Researcher: A phenylalanine sits in a loop at the edge of this site, on a PaaI family thioesterase from Myxococcota. We start from a 71-residue minibinder.

Target: MWIEDMQPKMSLFRLPYSAKLVGNPDTGVLHGGAITALLDGASGAAVFASLEEFVPIATLDLRIDYLRPAEPNRDVLARAHCYKMARNVAFTRAVAYHDDESNPIAHSVGTFMISTKTGSIK

Starting binder: GLREAVEEFVEYVAARDREEGERLRPALERALEDLEQVAPGVYRLRVPLAARGSLYFQAAAFVFQLAKQLN

Structure prediction before any mutation:
């Protein structure tokens, strides 16, 4: 997958269509796990874009509503937004789509742990 | 440029924690190799799906942001 944009609190990722990611060989529809991975990656990047430090983050929870199958032979975009930042936790929303965010493939909401003490363990 | 800025960051980290600087260097250098400029001021960076939650993913995000800041 590709990082195509990062702005404060926001990321844009692209998942190129690949036969290796197909879940249903009869239809060419991508495996749901590929859409999950895309949304998780974009959401984590949006959190990282909100930080002033190079610190570890980890997914605590990612809830996905799959609305329709991704079209075969089309790339999938994911736009993620970090809409709330607490000291150790960040909250995200993301959407997966082909060319129109108002016609989404999937939505996600996520929670991420942020390490606040880089290099503090001795 | 971008390569110089990445090297300066690695050296900054290494001055405080040599092991951390050595840990970050290969991930940041790999991220530089995976960065593409597709037009003036427009970038994309290739990240494997299996890299989620890894040091490489953090390095990729950092390199991408740094590239945008410098251009």
């Amino acid at each position: 997958m590709w990082i195509e944009d990062m702005q404060p609190k926001m990321s844009l990722f692209r998942l190129p269509y690949s036969a290796k990611l197909v879940g249903n060989p009869d239809t060419g529809v991508l495996h749901g796990g590929a859409i999950t991975a895309l949304l998780d990656g974009a959401s984590g990047a949006a959190v990282f874009a909100s930080l002033e430090e190079f610190v570890p983050i980890a997914t605590l929870d990612l809830r996905i509503d799959y609305l329709r199958p991704a079209e075969p032979n089309r790339d999938v975009l994911a736009r993620a937004h970090c809409y709330k930042m607490a000291r150790n936790v960040a909250f995200t929303r993301a959407v997966a789509y082909h060319d129109d965010e108002s016609n989404p493939i999937a939505h996600s909401v996520g929670t991420f742990m942020i390490s606040t003490k880089t290099g503090s363990i001795k | 440029g971008l390569r110089e800025a990445v090297e300066e960051f690695v050296e900054y980290v290494a001055a405080r924690d040599r092991e951390e600087g050595e840990r970050l260097r290969p991930a940041l250098e790999r991220a530089l190799e995976d960065l593409e400029q597709v037009a003036p001021g427009v970038y994309r960076l290739r990240v494997p799906l299996a890299a989620r939650g890894s040091l490489y993913f953090q390095a990729a995000a950092f390199v991408f942001q740094l590239a945008k800041q410098l251009n």

Modeller: That is target Phe54, and the site also includes helices and an N-terminal strand. All structures and effects here are computed predictions about the interface, with nothing measured.

Researcher: The first round is Q58K. Gln58, in the binder's third helix, rests on target Phe54.

Modeller: Predicted affinity falls sharply, and no reliable pose emerges. A positive charge may be poorly accommodated at this spot among nonpolar side chains.

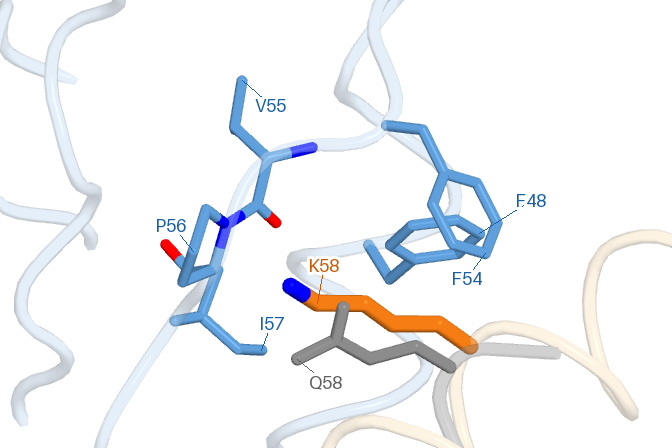
Q58K beside target Phe48, Phe54 and Ile57, with the old side chain gray, the new one orange and target residues blue. Here and below, any dashes link polar atoms that lie close in one sampled model; the description keeps to bonds found in a majority of the models.

Researcher: What about F9L with P48K? The binder's first-helix Phe9 contacts target Phe54, and its loop residue Pro48 grazes target Met1.

Modeller: Predicted binding is much weaker, with the placement uncertain. Losing either aromatic packing or loop rigidity could explain it.

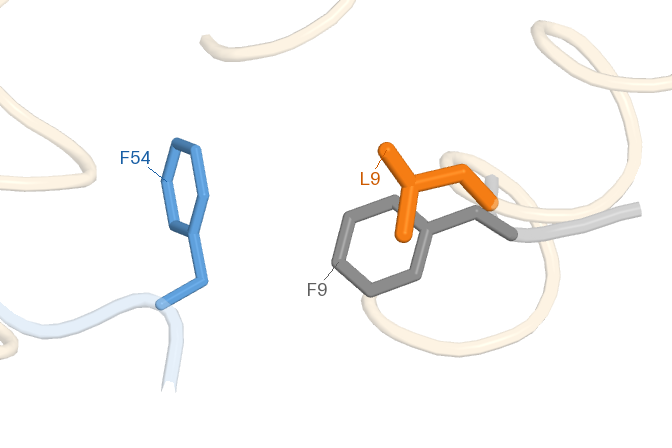
F9L near target Phe54, with the variant overlaid on the earlier pose.

Researcher: Next, R46L and A59V. Arg46, on the binder's second strand, lies against target Trp2, while Ala59 in helix three just reaches target Phe54.

Modeller: This variant is far less likely to bind, by the model. Branched valine could strain the helix, but without a dependable pose neither swap can be singled out.

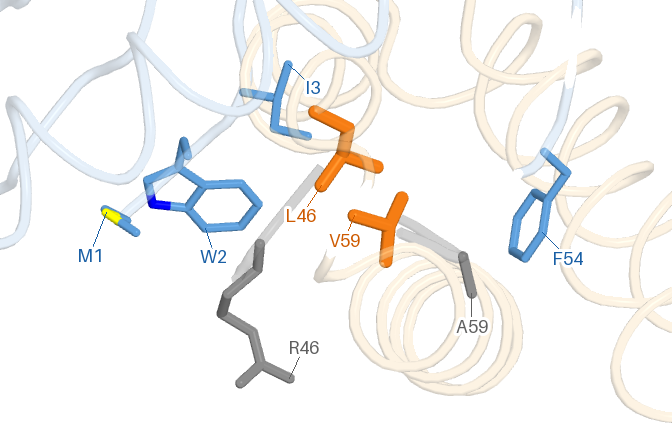
A59V and R46L near target Trp2 and Phe54, with the variant overlaid on the earlier pose.

Researcher: F9V and A59L revisit the binder's Phe9, which leans on target Phe54, and Ala59, which brushes it.

Modeller: Predicted affinity is lower, and the pose is unresolved. Both pairs that remove Phe9 lose ground, suggesting its ring matters, though the accompanying swaps may be responsible.

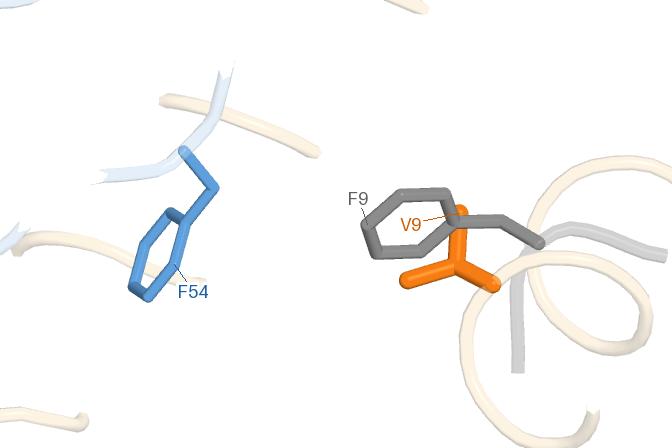
F9V beside target Phe54.

Researcher: And V47T with K68A? The binder's Val47 hydrogen-bonds backbone to backbone with target Met1 and touches target Ile3. Its Lys68, in helix three, bonds to the target's Asp5 carboxylate and Met6 backbone.

Modeller: That is expected to reduce affinity greatly, leaving no trustworthy pose. Threonine makes a nonpolar contact more polar and alanine cannot form the salt bridge, so either might hurt.

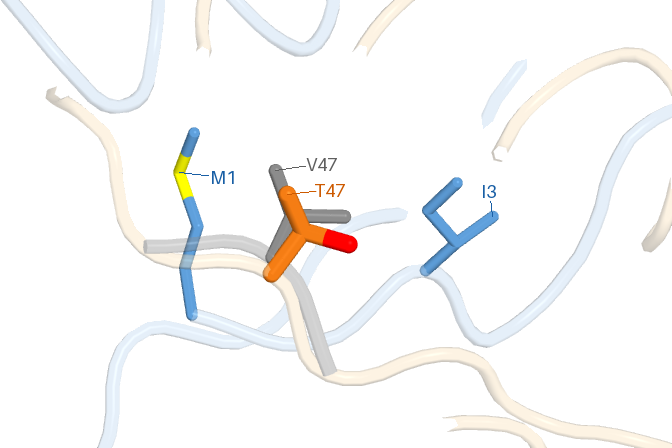
V47T near target Met1 and Ile3, with the variant overlaid on the earlier pose.

Researcher: Consider D34L and F62V. The binder's Asp34, in helix two, skims target Trp2. Its Phe62, in helix three, meets target Phe48 and Phe54.

Modeller: Predicted affinity falls steeply, and the model cannot place the binder convincingly. Valine may be too short to reach both rings, although D34L could contribute.

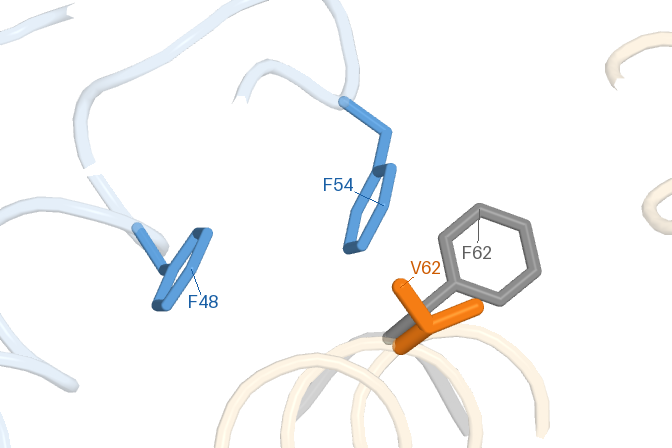
F62V beside target Phe48 and Phe54.

Researcher: Now L49M with L55Y. The binder's loop residue Leu49 touches target Met1, Leu15 and Leu21, and Leu55 in helix three touches target Phe54.

Modeller: Predicted affinity is essentially unchanged, so the starting design remains the parent sequence. Methionine trades target Leu21 for Ala34 and Ala37, while tyrosine stays on Phe54. One set of hydrophobic contacts seems to substitute for another.

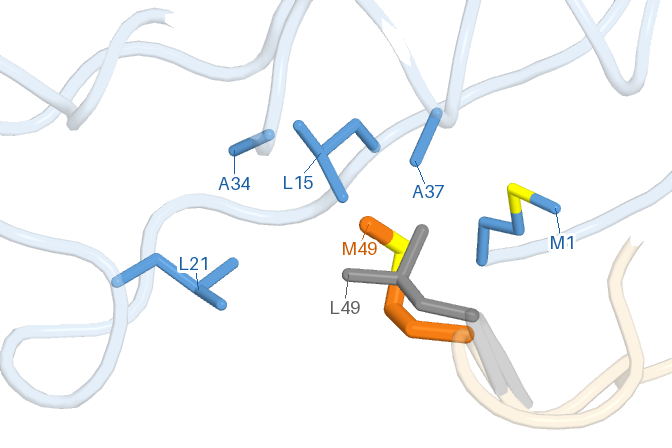
L49M among target Met1, Leu15, Leu21, Ala34 and Ala37.

Researcher: What does R52P do? Arg52, in the same binder loop, contacts target Ala37 and forms a salt bridge with target Asp40.

Modeller: Predicted affinity rises, and this becomes the parent sequence. Proline sits against target Asp40 and Gly44, while binder Phe57 loses contact with that glycine. The salt bridge is gone, so a compact nonpolar residue probably suits this helix face better.

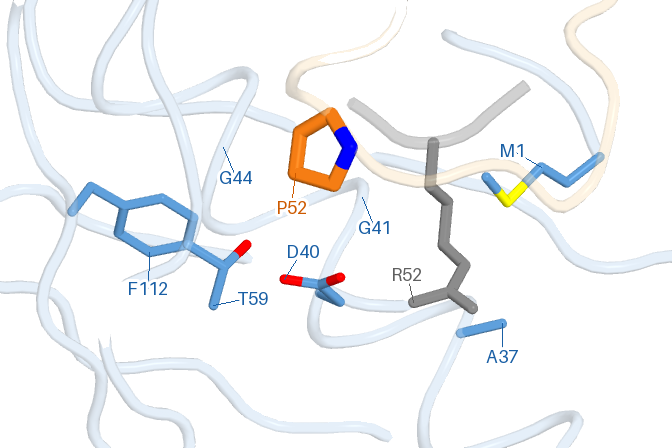
R52P near target Ala37, Asp40, Gly41 and Gly44.

Researcher: Then Q58Y with F62K. In the binder, Gln58 touches target Phe54, and Phe62 touches that ring and target Phe48.

Modeller: Predicted binding is stronger, and both swaps carry forward. Tyr58 reaches target Phe48, Phe54, Pro56 and Ile57, and hydrogen-bonds to the Ile57 backbone. Lys62 keeps both phenylalanine contacts, presumably through its hydrocarbon stem. The tyrosine's broader packing is a plausible cause, but the credit belongs to the pair.

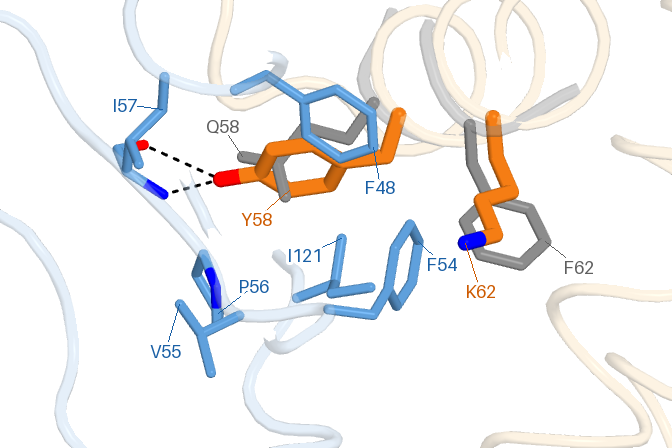
Q58Y and F62K beside target Phe48, Phe54, Pro56 and Ile57.

Researcher: How about E20W and F64P? The binder's Glu20, in helix two, grazes target Gly119 and Ile121. Its Phe64, in helix three, covers the target strand from Ile3 to Met6.

Modeller: Predicted affinity is far lower, with no credible pose. Proline removes the ring and probably disrupts the helix, though the bulky tryptophan may also interfere.

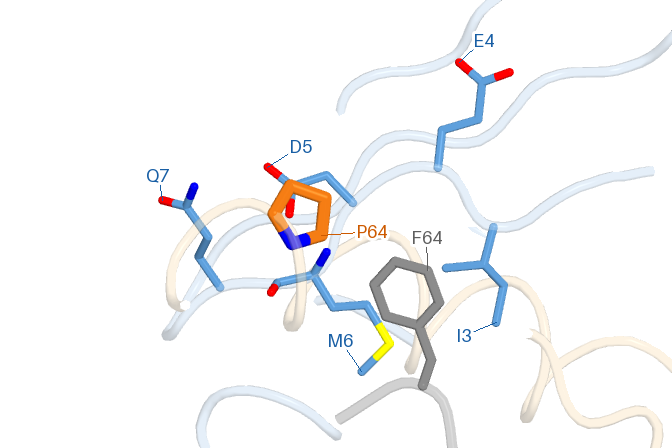
F64P near target Ile3 to Gln7, with the variant overlaid on the earlier pose.

Researcher: Take R46P with F64Y. The binder's Arg46 rests on target Trp2, and its Phe64 on target Ile3 through Met6.

Modeller: Predicted binding holds about level, so neither is kept. Both positions retain their contacts, and the tyrosine adds a hydrogen bond to the target's Glu4 backbone. That bond may merely replace one with water.

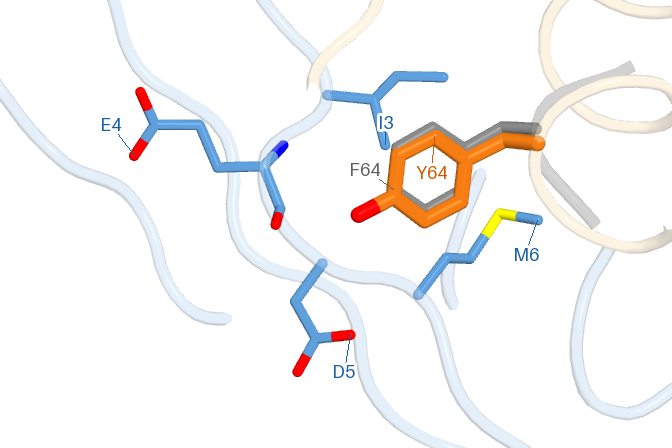
F64Y along target Ile3, Glu4, Asp5 and Met6.

Researcher: And R46P alone, replacing the binder arginine against target Trp2?

Modeller: Predicted affinity hardly moves, and the parent sequence stays. Proline also contacts Trp2, which suggests the arginine's charge is dispensable.

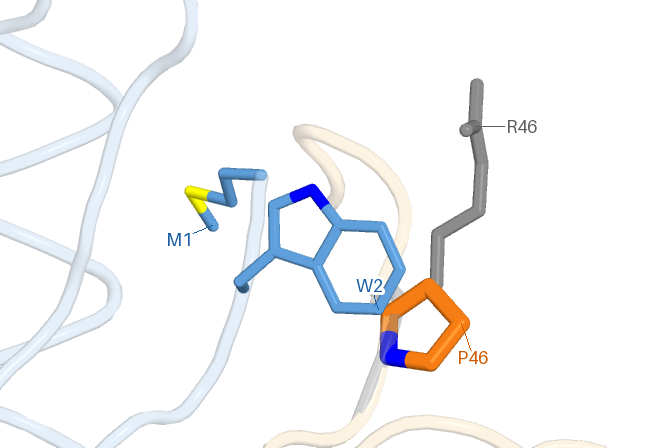
R46P beside target Met1 and Trp2.

Researcher: Next come L49K and F64W. The binder's Leu49 now touches target Met1 and Ala37, while Phe64 still spans target Ile3 to Met6.

Modeller: The pair is expected to reduce affinity severely, and the binding arrangement becomes uncertain. Lysine brings charge to a hydrophobic patch, and tryptophan may be too large. Either could account for it.

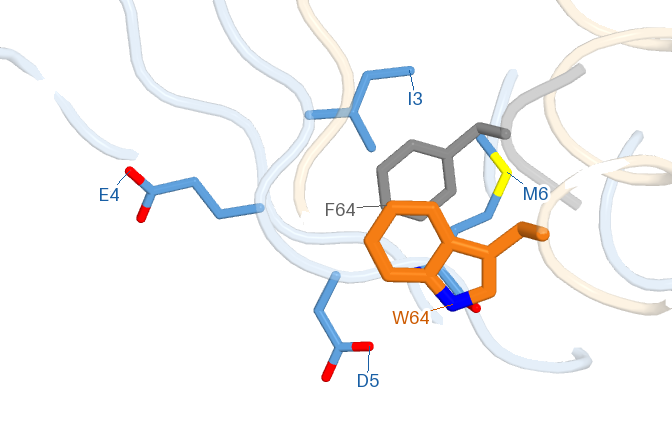
F64W beside target Ile3 through Met6.

Researcher: What of E36S with L49V? Glu36, on the binder's first strand, lies against target Trp2, and its Leu49 against target Met1 and Ala37.

Modeller: Predicted binding is weaker. Serine scarcely reaches Trp2, and valine keeps Met1 but loses Ala37. Both side chains are shorter, so thinner packing is the likely cost.

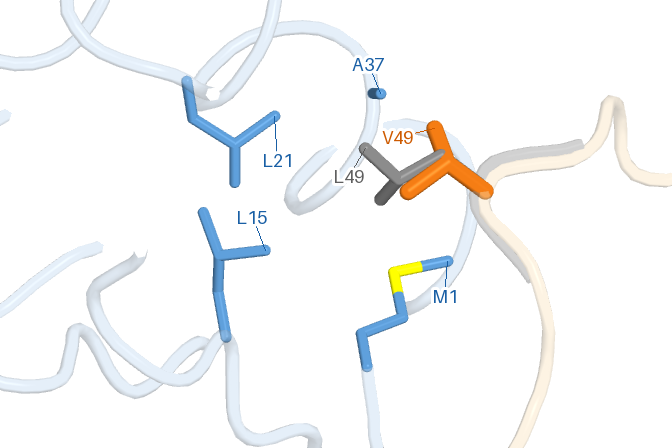
L49V near target Met1, Leu15, Leu21 and Ala37.

Researcher: Now R46P joins P52V. The binder's Arg46 contacts target Trp2, and its Pro52 contacts target Asp40 and Gly44.

Modeller: Predicted affinity rises substantially, and both swaps enter the parent sequence. Pro46 stays on target Trp2, while Val52 meets target Met1, Asp40 and Gly41. Binder Tyr12 gains a hydrogen bond to target Glu53, and Tyr58 loses its backbone bond but reaches target Gly44. Since R46P alone is neutral, valine probably drives the gain, perhaps by fitting between the target's N-terminus and helix.

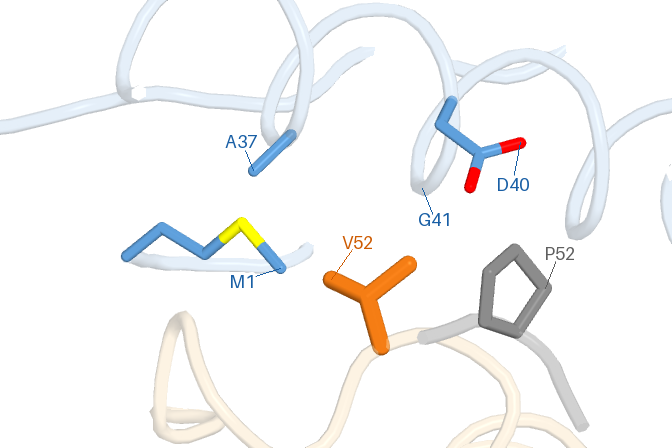
P52V among target Met1, Ala37, Asp40 and Gly41, with the old binder overlaid on the new pose.

Researcher: Does F64Y alone change anything now? Binder Phe64 still covers target Ile3 to Met6.

Modeller: Predicted affinity is much the same, so phenylalanine stays. Tyrosine again bonds to the target's Glu4 backbone, and binder Glu20 and Leu55 pick up contacts near the target's C-terminus. These additions bring no evident benefit.

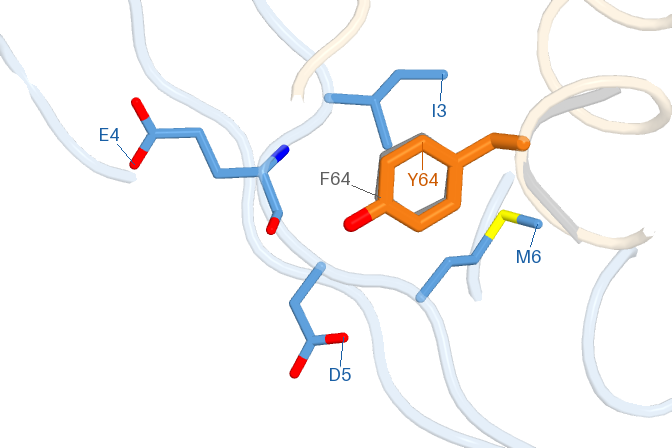
F64Y against target Ile3, Glu4, Asp5 and Met6.

Researcher: Suppose E36Q accompanies F64Y, changing the binder glutamate on target Trp2 and the ring over target Ile3 to Met6.

Modeller: The variant is about as likely to bind, by the model, and is not adopted. Glutamine keeps the Trp2 contact, and tyrosine repeats its Glu4 bond. Length seems more relevant than charge at binder position 36.

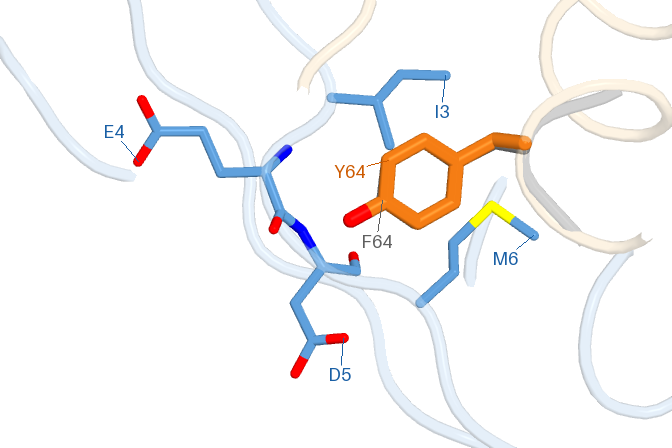
F64Y next to the target strand from Ile3 to Met6.

Researcher: What about K62R? Binder Lys62 lies against target Phe48 and Phe54.

Modeller: Predicted affinity is much lower. Arginine keeps Phe48 but loses Phe54, while binder Val52 slips off target Met1 and Tyr58 off target Gly44. The charge is the same, so the broader guanidinium tip may be unsettling the fit.

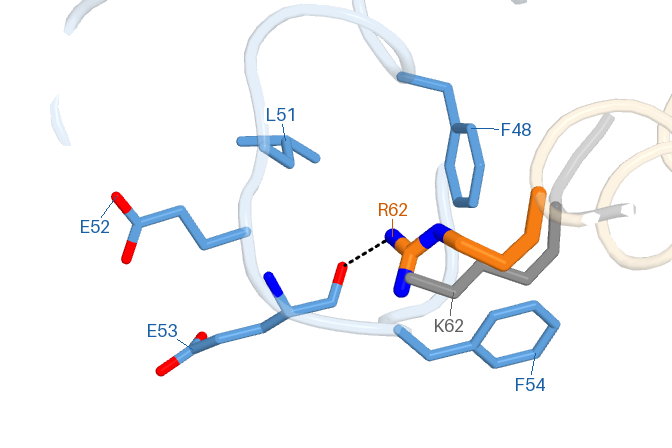
K62R near target Phe48, Glu53 and Phe54.

Researcher: Which design comes out best overall?

Modeller: The one carrying R46P, Q58Y, F62K and valine in place of Arg52. Its predicted binding is far stronger than the starting design's, and its modelled interface is confident.

Final binder: GLREAVEEFVEYVAARDREEGERLRPALERALEDLEQVAPGVYRLPVPLAAVGSLYFYAAAKVFQLAKQLN

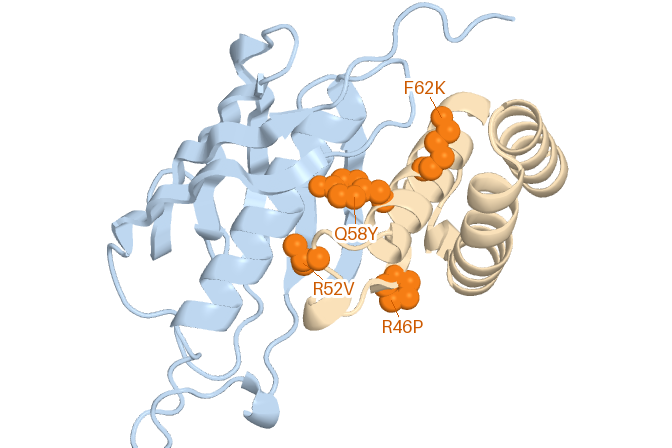
The whole final complex, with the target pale blue, the binder pale orange and side chains that differ from the start as orange spheres.

Researcher: So what does this target want from a binder?

Modeller: The predictions favor nonpolar packing around target Phe48 and Phe54, supplied by the binder's Phe9, Tyr58 and the stem of Lys62. Against the target helix at Asp40 and Gly41, they prefer a compact residue at binder position 52, especially valine, over a salt-bridging arginine. Binder position 49 suits leucine or methionine.

Along the target's N-terminal strand, the favored design keeps backbone pairing through its Leu45 and Val47, and the salt bridge from its Lys68 to target Asp5. Binder position 64 accepts phenylalanine or tyrosine. Against target Trp2, binder position 36 takes glutamate or glutamine, and 46 takes arginine or proline.

The clearest things to avoid in the binder are lysine at 58 and arginine at 62. Evidence from paired swaps also argues, less firmly, against shrinking Phe9, a short or charged residue at 49, and proline or tryptophan at 64.